The target is bacterial 3-dehydroquinate dehydratase.

Target sequence: MKDKIYIINGPNLNKLGTREPDKYGSLNLQEIEDMCKNKCDQLNLSCVFFQSNIEGEIVNKIHDAIDENIKAIIINAAAYTHTSIAILDALKMFQGIVIEVHITNIHSREEFRHHSFISKVAQGVIAGFGEESYLMAIDYLYKLNNKKV

Starting binder sequence: NPLFDGVTIHIFIEDDKLVLERYDPDGNLLFEIELEAPPETAPTGLSLYTDSNGSHVAAIRLRNGNTFAIAFRQKVIIRER

The two are predicted to dock like this:
């Protein structure tokens, strides 16, 4: 049975590619999903790729990962990164590894984007590498799982 | 916590690629990840700071003028070449 990871995406990411499609990567979210699933397949990993604009649905998806005993979550919580204690608390219940990702570099943008609730529980953050932020996270998780800590 | 205690992350640029290495507390290399980027987004500079959560942040400057960041709760060391 393949090891499974969850890739969870927050609000407005379903509209990626309709705003500044050439600035931080070439791709809409479906294309990112396809790249992530292809990468996981190459590494013999299974991938659940999820997006919601609704905070509670993201919380419930994290609960699904807990109930399924998933070993890792990659999360781009988008705006909820900066506002959601609910998502933070859900992630605190998750026993696996959390990697936070962002398409843009949140540390080089508006001051209110510098604070991340997610980074309080994430092992690491990859921000500003466009769609490659996701692929790097997958590769990191693969390498971590295949080596002793 | 063995995921964090004594673990060191090294980040450096080699041959226009960003390289990330994870070391155990005894200084042994556990693994290496290499990112190859298009020439217009090749990494050109690194700096290190600590954010308000205490995470070690490597800020990576790219050839196109954009920046990207990798942050870890583990100790991060940036190396030249």
């Amino acid at each position: 049975m393949k090891d499974k990871i969850y890739i969870i995406n927050g609000p407005n990411l379903n509209k990626l590619g309709t705003r500044e499609p050439d600035k931080y990567g070439s791709l809409n979210l479906q294309e990112i999903e396809d790249m992530c699933k292809n990468k996981c397949d190459q590494l013999n990993l299974s991938c659940v790729f999820f997006q919601s604009n609704i905070e509670g649905e993201i919380v419930n998806k994290i609960h699904d990962a807990i109930d399924e005993n998933i070993k890792a979550i990659i999360i781009n919580a988008a705006a909820y990164t900066h506002t959601s204690i609910a998502i933070l608390d859900a992630l605190k219940m998750f026993q696996g590894i959390v990697i936070e990702v962002h398409i843009t570099n949140i540390h080089s943008r508006e001051e209110f984007r510098h604070h991340s609730f997610i980074s309080k529980v994430a092992q690491g953050v990859i921000a500003g590498f466009g769609e490659e932020s996701y692929l790097m996270a997958i590769d990191y998780l693969y390498k971590l799982n295949n080596k002793k800590v | 916590n063995p995921l964090f205690d004594g673990v060191t992350i090294h980040i450096f640029i080699e041959d226009d690629k960003l390289v990330l290495e994870r070391y155990d507390p005894d200084g042994n290399l556990l693994f290496e990840i290499e990112l190859e980027a298009p020439p217009e987004t090749a990494p050109t500079g690194l700096s290190l700071y600590t954010d308000s959560n205490g995470s070690h942040v490597a800020a990576i400057r790219l050839r196109n003028g954009n920046t990207f960041a990798i942050a870890f709760r583990q100790k991060v060391i940036i190396r030249e070449r």

All structures and binding changes here are computed rather than measured, and reflect how a structure prediction model rates each variant's interface.

## Position 22

What does R22L, in the binder's second strand, do to the complex?

It is predicted to destabilize it, so the starting design remains the reference, the best design so far. R22 hydrogen-bonds to target Q123 and Y140 and rests against L144. Leucine cannot form those bonds, a plausible cause, although the model cannot place this candidate reliably.

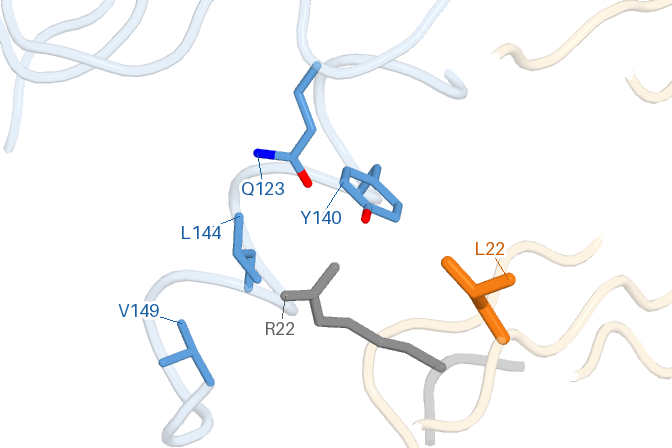
R22L overlaid on the reference pose, with the old side chain gray, the new one orange, and target Q123, Y140 and L144 blue. In every panel, a dashed line is a polar contact in that particular model; the text goes by what most predictions agree on, which may be fewer bonds.

## Positions 4, 33, 53 and 68

How do F4N, I33N, N53W and F68L fare together?

They come out behind in the prediction, with an uncertain binding mode. In the reference, F4 meets target Q123, I33 meets D139, Y140 and K143, N53 bonds to S116, S119 and K120, and F68 covers A127 to F129. Both nonpolar and polar contacts are at stake, and no single substitution can be blamed.

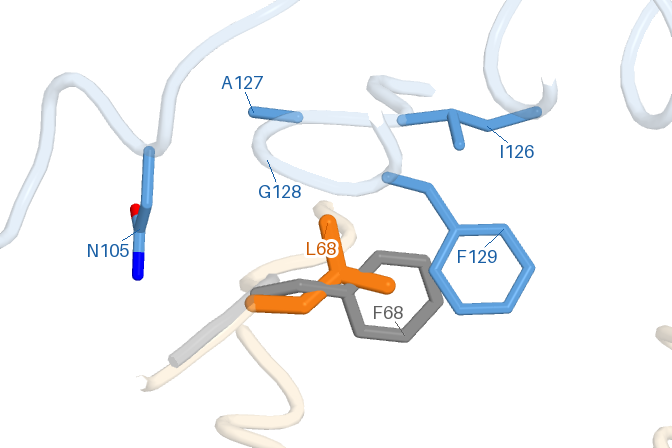
F68L overlaid on the reference pose, near target A127, G128 and F129.

## Position 49

What follows from Y49S in the fourth strand?

It is predicted to stabilize the complex and becomes the reference. Y49 only grazes target H107, and serine makes no lasting target contact. Elsewhere, binder L18, I60 and I70 gain contact with target F129, so removing the ring may help indirectly, by letting the binder settle differently.

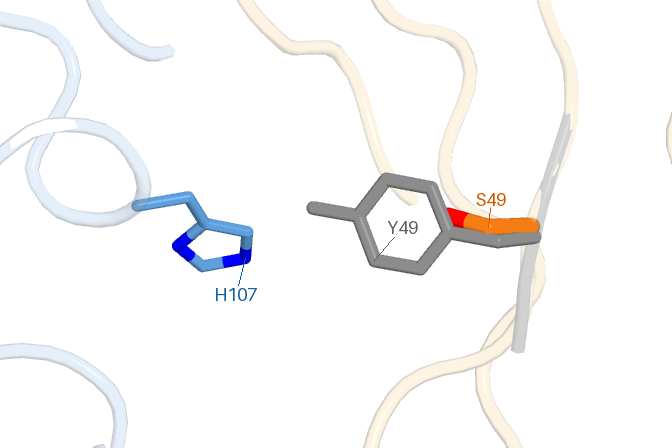
Y49S beside target H107.

## Position 70

How does the sixth strand respond to I70P?

The candidate comes out far behind in the prediction and has no dependable placement. I70 lies against target F129 and M136, while binder A69 and A71 pair with the backbone of target A127 and V125. Proline lacks an amide hydrogen and restricts the backbone, so it probably distorts this pairing strand.

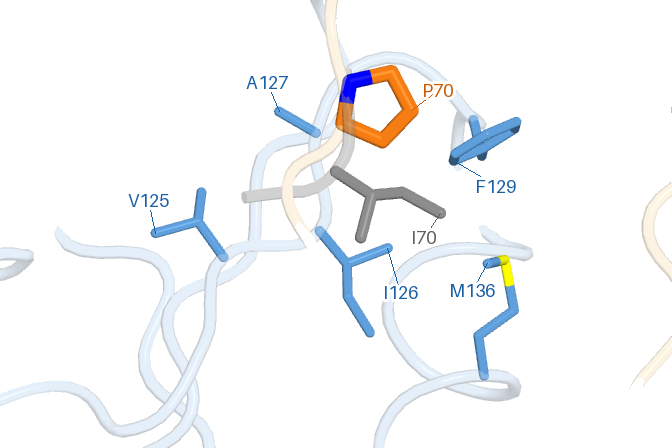
I70P with target V125, A127, F129 and M136.

## Position 35

What happens when L35F puts a ring on the third strand?

The candidate comes out ahead in the prediction, and F35 is carried forward. Leucine touches target F129 and E132, whereas phenylalanine lies against M136, whose flexible, sulfur-containing side chain suits aromatic partners. Binder F68 also reaches M136. These gains may outweigh the loss of contact between target F129 and binder L18, I60 and I70.

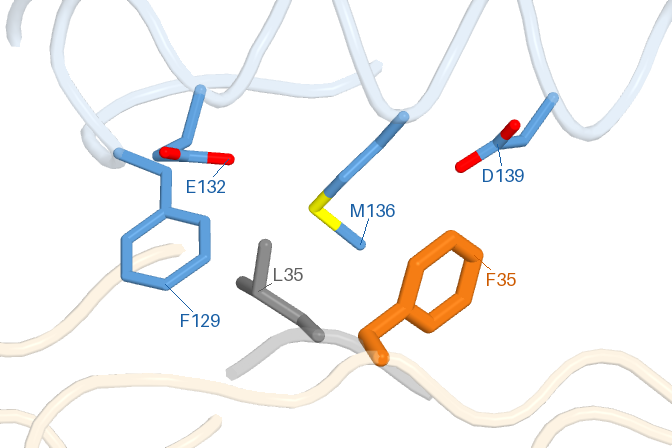
L35F among target F129, E132 and M136.

## Positions 9, 22, 41 and 53

What is the combined effect of I9A, R22A, T41S and N53R?

They are predicted to destabilize the complex greatly. I9 and T41 have little to do with the target, but R22 hydrogen-bonds to target Y140, and N53 to S119 and K120. Disturbing those bonds is a possible cause, though the candidate's position is unresolved and the effects cannot be separated.

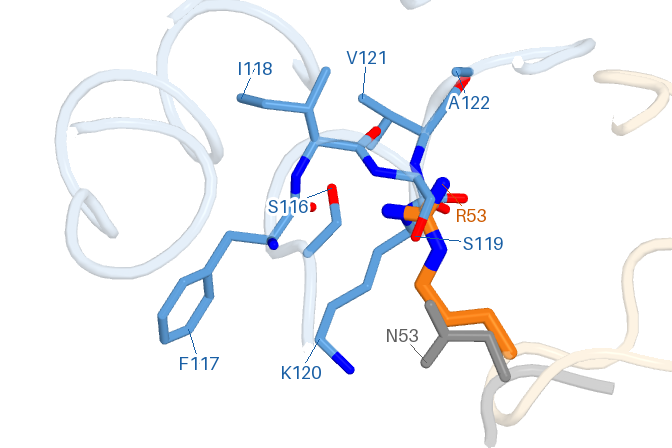
N53R overlaid on the reference pose, near target S116, S119 and K120.

## Position 72

Does the hydroxyl added by F72Y matter?

Yes, it is predicted to destabilize the complex severely. F72 sits against target G124 and Y140, where a hydroxyl may find neither room nor a hydrogen-bond partner. This is an inference, since the candidate yields no trustworthy arrangement to inspect.

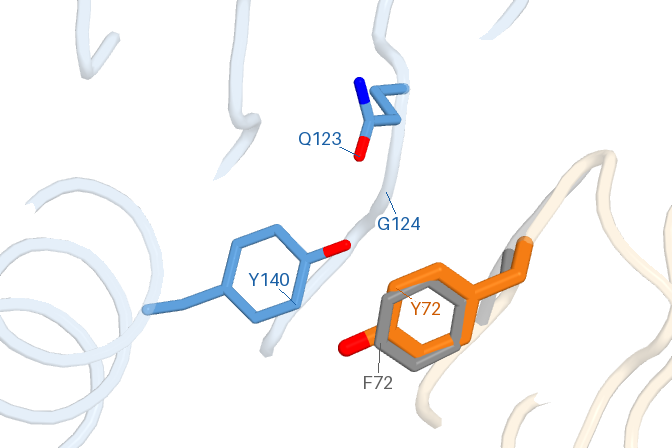
F72Y with target Q123, G124 and Y140.

## Position 70 again

How does I70L compare with the reference?

It comes out about level in the prediction and is not adopted. Isoleucine touches target I126 and M136; leucine keeps only I126, while binder R73 gains hydrogen bonds to the backbone of target S119 and K120. Either aliphatic shape seems acceptable on this strand.

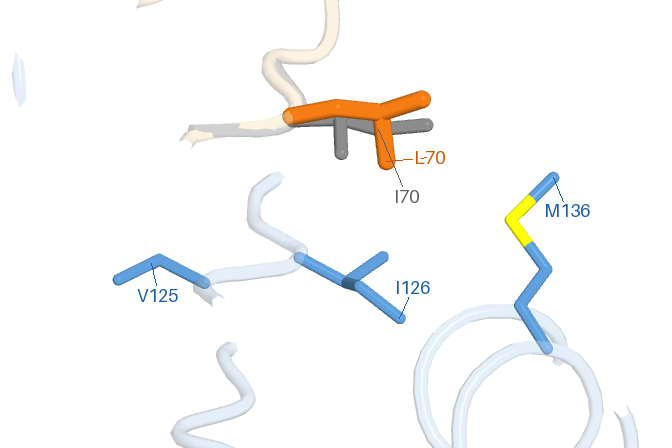
I70L with target V125, I126 and M136.

## Position 68

What happens when F68G removes a side chain from the sixth strand?

The candidate falls far behind in the prediction, and no clear binding mode emerges. F68 contacts target G128, F129 and M136. Glycine leaves no side chain for that surface, and its flexibility may loosen the strand just where it pairs with the target.

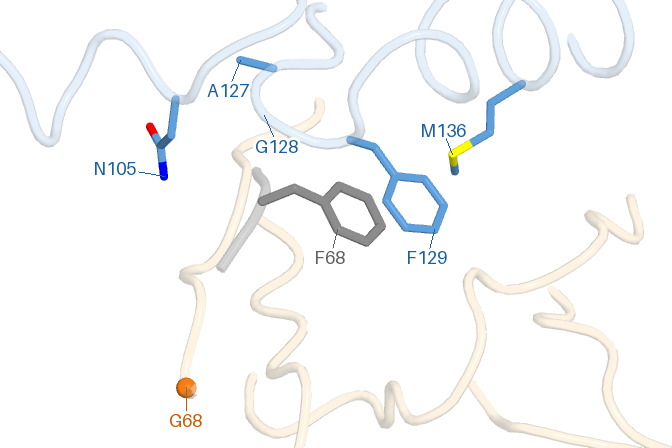
F68G overlaid on the reference pose, near target G128, F129 and M136.

## Position 53

How does the loop substitution N53F fare?

It is predicted to destabilize the complex. The asparagine's hydrogen bonds to target S119 and K120 give way to a ring leaning on K120. Binder R73 gains a bond to the K120 backbone, but apparently too little to compensate, suggesting that this site prefers a polar amide.

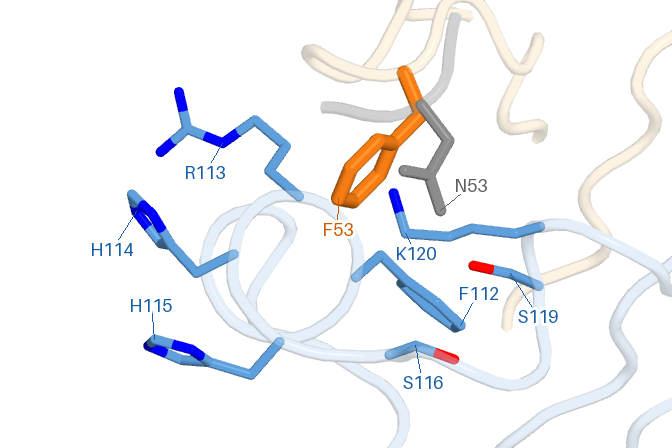
N53F near target S116, S119 and K120.

## Position 68 again

What does F68A do?

It is predicted to stabilize the complex greatly and becomes the reference. Alanine still touches target G128 and F129, though not M136, and binder L18, I60 and I70 regain F129. Binder N53 loses its bond to target S119, and I70 its contact with target I126. A methyl group probably lets F129 nestle into the binder without the floppiness of glycine.

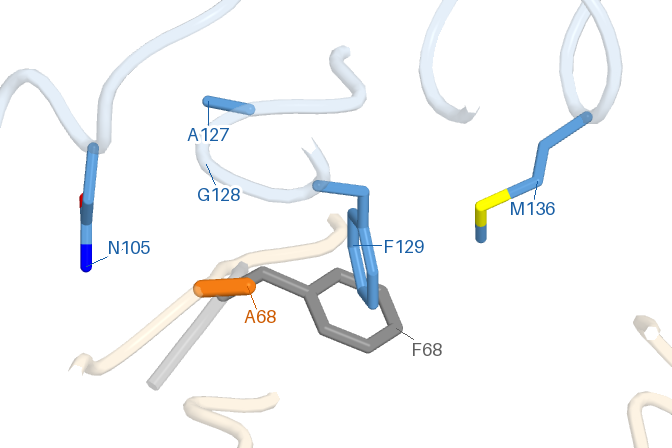
F68A with target G128, F129 and M136.

## Positions 37, 55, 70 and 73

Where do A37L, S55N, I70L and R73K leave the design?

It comes out ahead in the prediction, and all four are kept. Where A37 and S55 have no stable contacts, L37 reaches target F129, E132 and M136, and N55 bonds to the S119 backbone. L70 keeps target F129 and trades M136 for I126, while K73 preserves arginine's bonds to the S119 and K120 backbone. Binder N53 also regains bonds to target S116 and S119. The added packing and bonding may both contribute, but the credit belongs to the set.

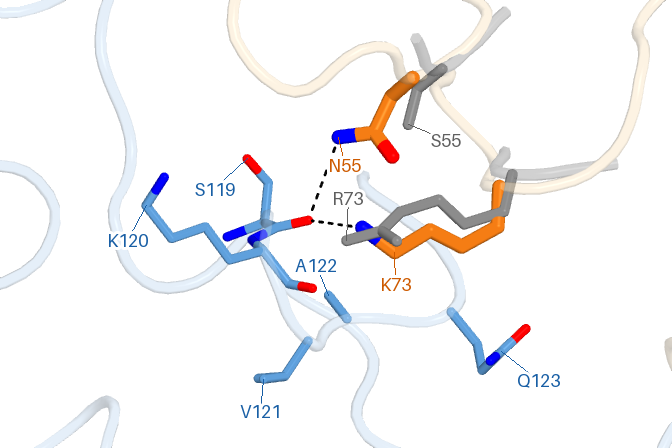
R73K and S55N near target S119 and K120.

## Another residue at 68

What is the effect of A68I?

It is predicted to destabilize the complex sharply. Isoleucine touches target G128 and F129 just as alanine does, but binder L37 and P38 lose target E132, and F72 loses G124. The bulkier, branched side chain may wedge the partners apart, with effects well beyond its own position.

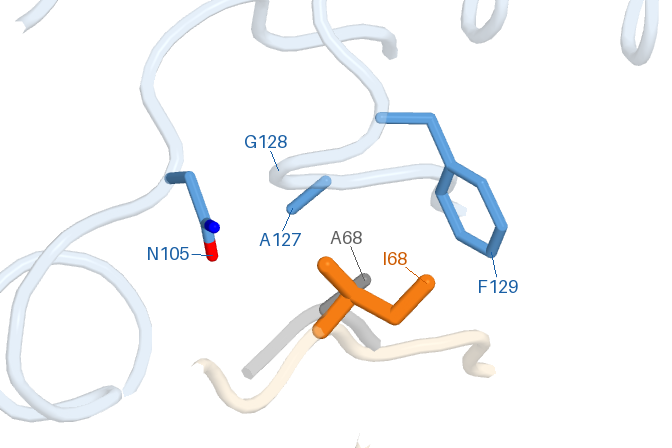
A68I with target A127, G128 and F129.

## Positions 3, 31, 35 and 37

How does a candidate with L3F, F31L, F35V and L37A perform?

It comes out far behind in the prediction. F3 extends to target K148 and V149, but L31 no longer reaches K147, V35 offers M136 a smaller side chain, and A37 gives up F129, E132 and M136. Binder I33 and P38 also lose target K143 and E132, respectively. Thinner coverage of the target helix is a likely cause, though no substitution is isolated.

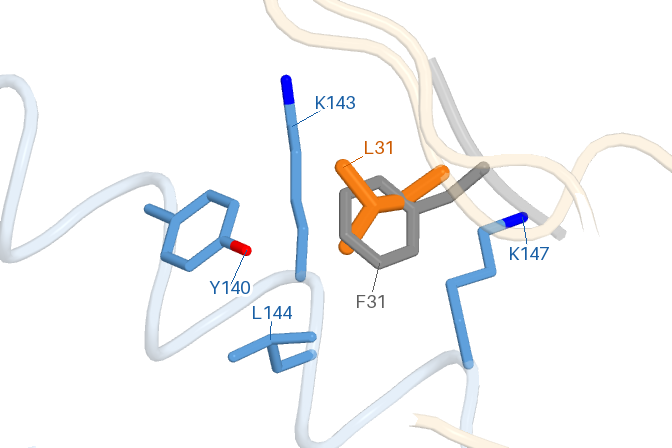
F31L with target Y140, K143, L144 and K147.

## Position 74

Does the negative charge of Q74E make a difference?

The prediction is essentially unchanged, and the reference keeps Q74. Glutamine hydrogen-bonds to target Q123, whereas glutamate only brushes Q123 and Y140. This loop hydrogen bond appears to contribute little.

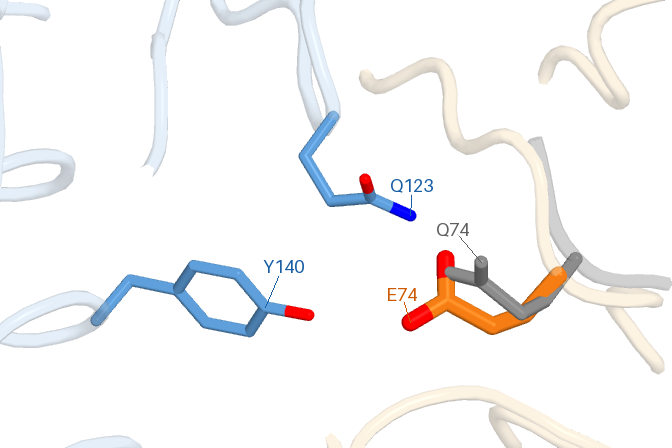
Q74E beside target Q123 and Y140.

## Position 37

What comes of shortening a loop side chain with L37V?

The candidate roughly ties in the prediction, and L37 stays. Leucine contacts target F129, E132 and M136, while valine merely skims F129. The contacts do not explain the tie, but leucine's full reach seems dispensable.

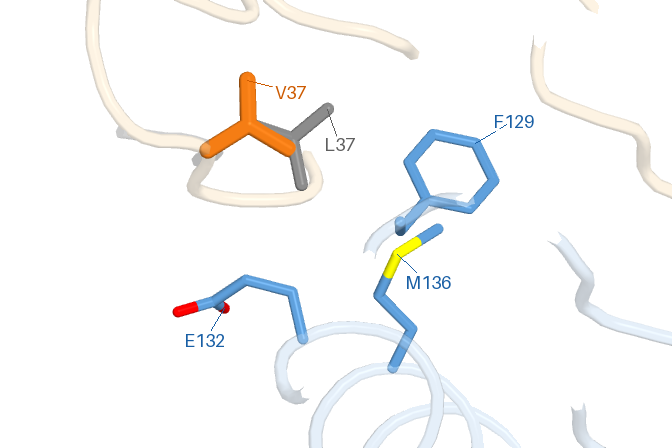
L37V with target F129, E132 and M136.

## Position 3

How does L3Y, near the binder's N-terminus, affect the complex?

Predicted stability is about the same, so the reference stands. Leucine rests on target L144 and K147; tyrosine hardly reaches K147, and binder F4 loses target I97. This edge of the interface seems to tolerate looser packing.

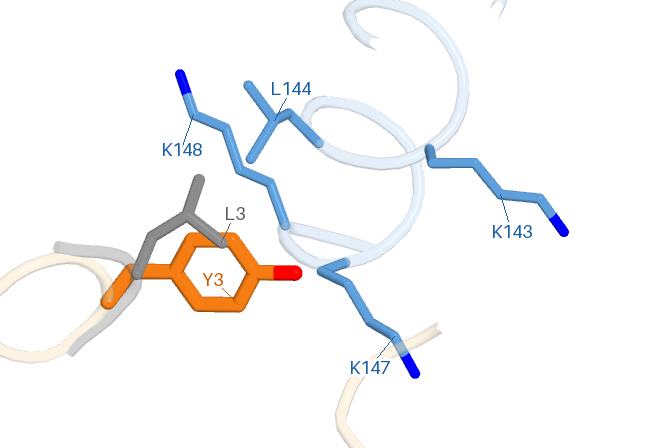
L3Y near target L144 and K147.

## Positions 18, 30, 31 and 32

What do L18F, L30D, F31Y and E32D do together?

They are predicted to destabilize the complex strongly. F18 adds target M136 to its F129 contact, D30 closes in on K147, and D32, like E32, is marginal at K143. Y31 keeps target K143 and L144 but loses Y140 and K147. Binder R22 also loses Y140, and F72 loses target G124. Disruption around Y140 may explain the result, but it cannot be assigned to F31Y alone.

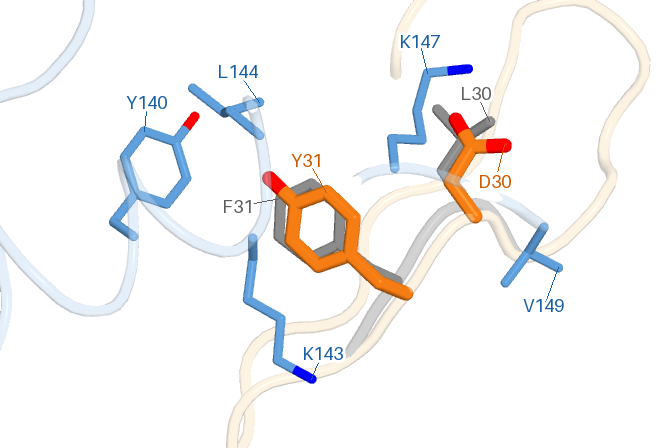
F31Y and L30D with target Y140, K143, L144 and K147.

## The resulting design

Which design is best overall?

The candidate carrying L35F, A37L, Y49S, S55N, F68A, I70L and R73K leads. It comes out far ahead of the start in the prediction, with a confidently modelled interface.

Its sequence: NPLFDGVTIHIFIEDDKLVLERYDPDGNLLFEIEFELPPETAPTGLSLSTDSNGNHVAAIRLRNGNTAALAFKQKVIIRER

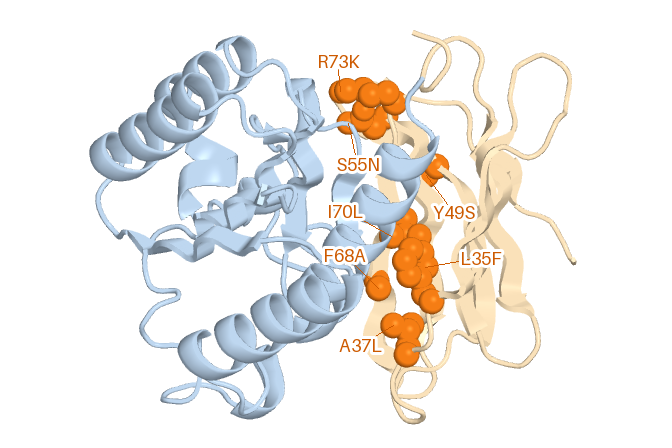
The whole complex, with the target pale blue, the binder pale orange, and side chains that differ from the start as orange spheres.

What does this target want from a binder?

The predictions favor an intact sixth strand, with binder A69 and A71 pairing with the backbone of target A127 and V125. Along it, they favor alanine at 68, leucine or isoleucine at 70, and phenylalanine at 72. Glycine or isoleucine at 68, proline at 70 and tyrosine at 72 each carry a large predicted cost.

Beside that strand, they favor nonpolar cover: binder L18, I60 and L70 around target F129, and phenylalanine at 35 against target M136. Binder F31 and I33 line the target helix at Y140 and K143, although they are changed only in combinations. Serine is preferred to tyrosine at binder position 49, apparently indirectly.

Among polar contacts, they favor keeping binder R22 bonded to target Y140 and N53 bonded near target S119 and K120, where binder N55 and K73 also engage the backbone. Binder positions 3, 37 and 74 tolerate the single substitutions tried, whereas the predictions argue against hydrophobic replacements at 22 and 53.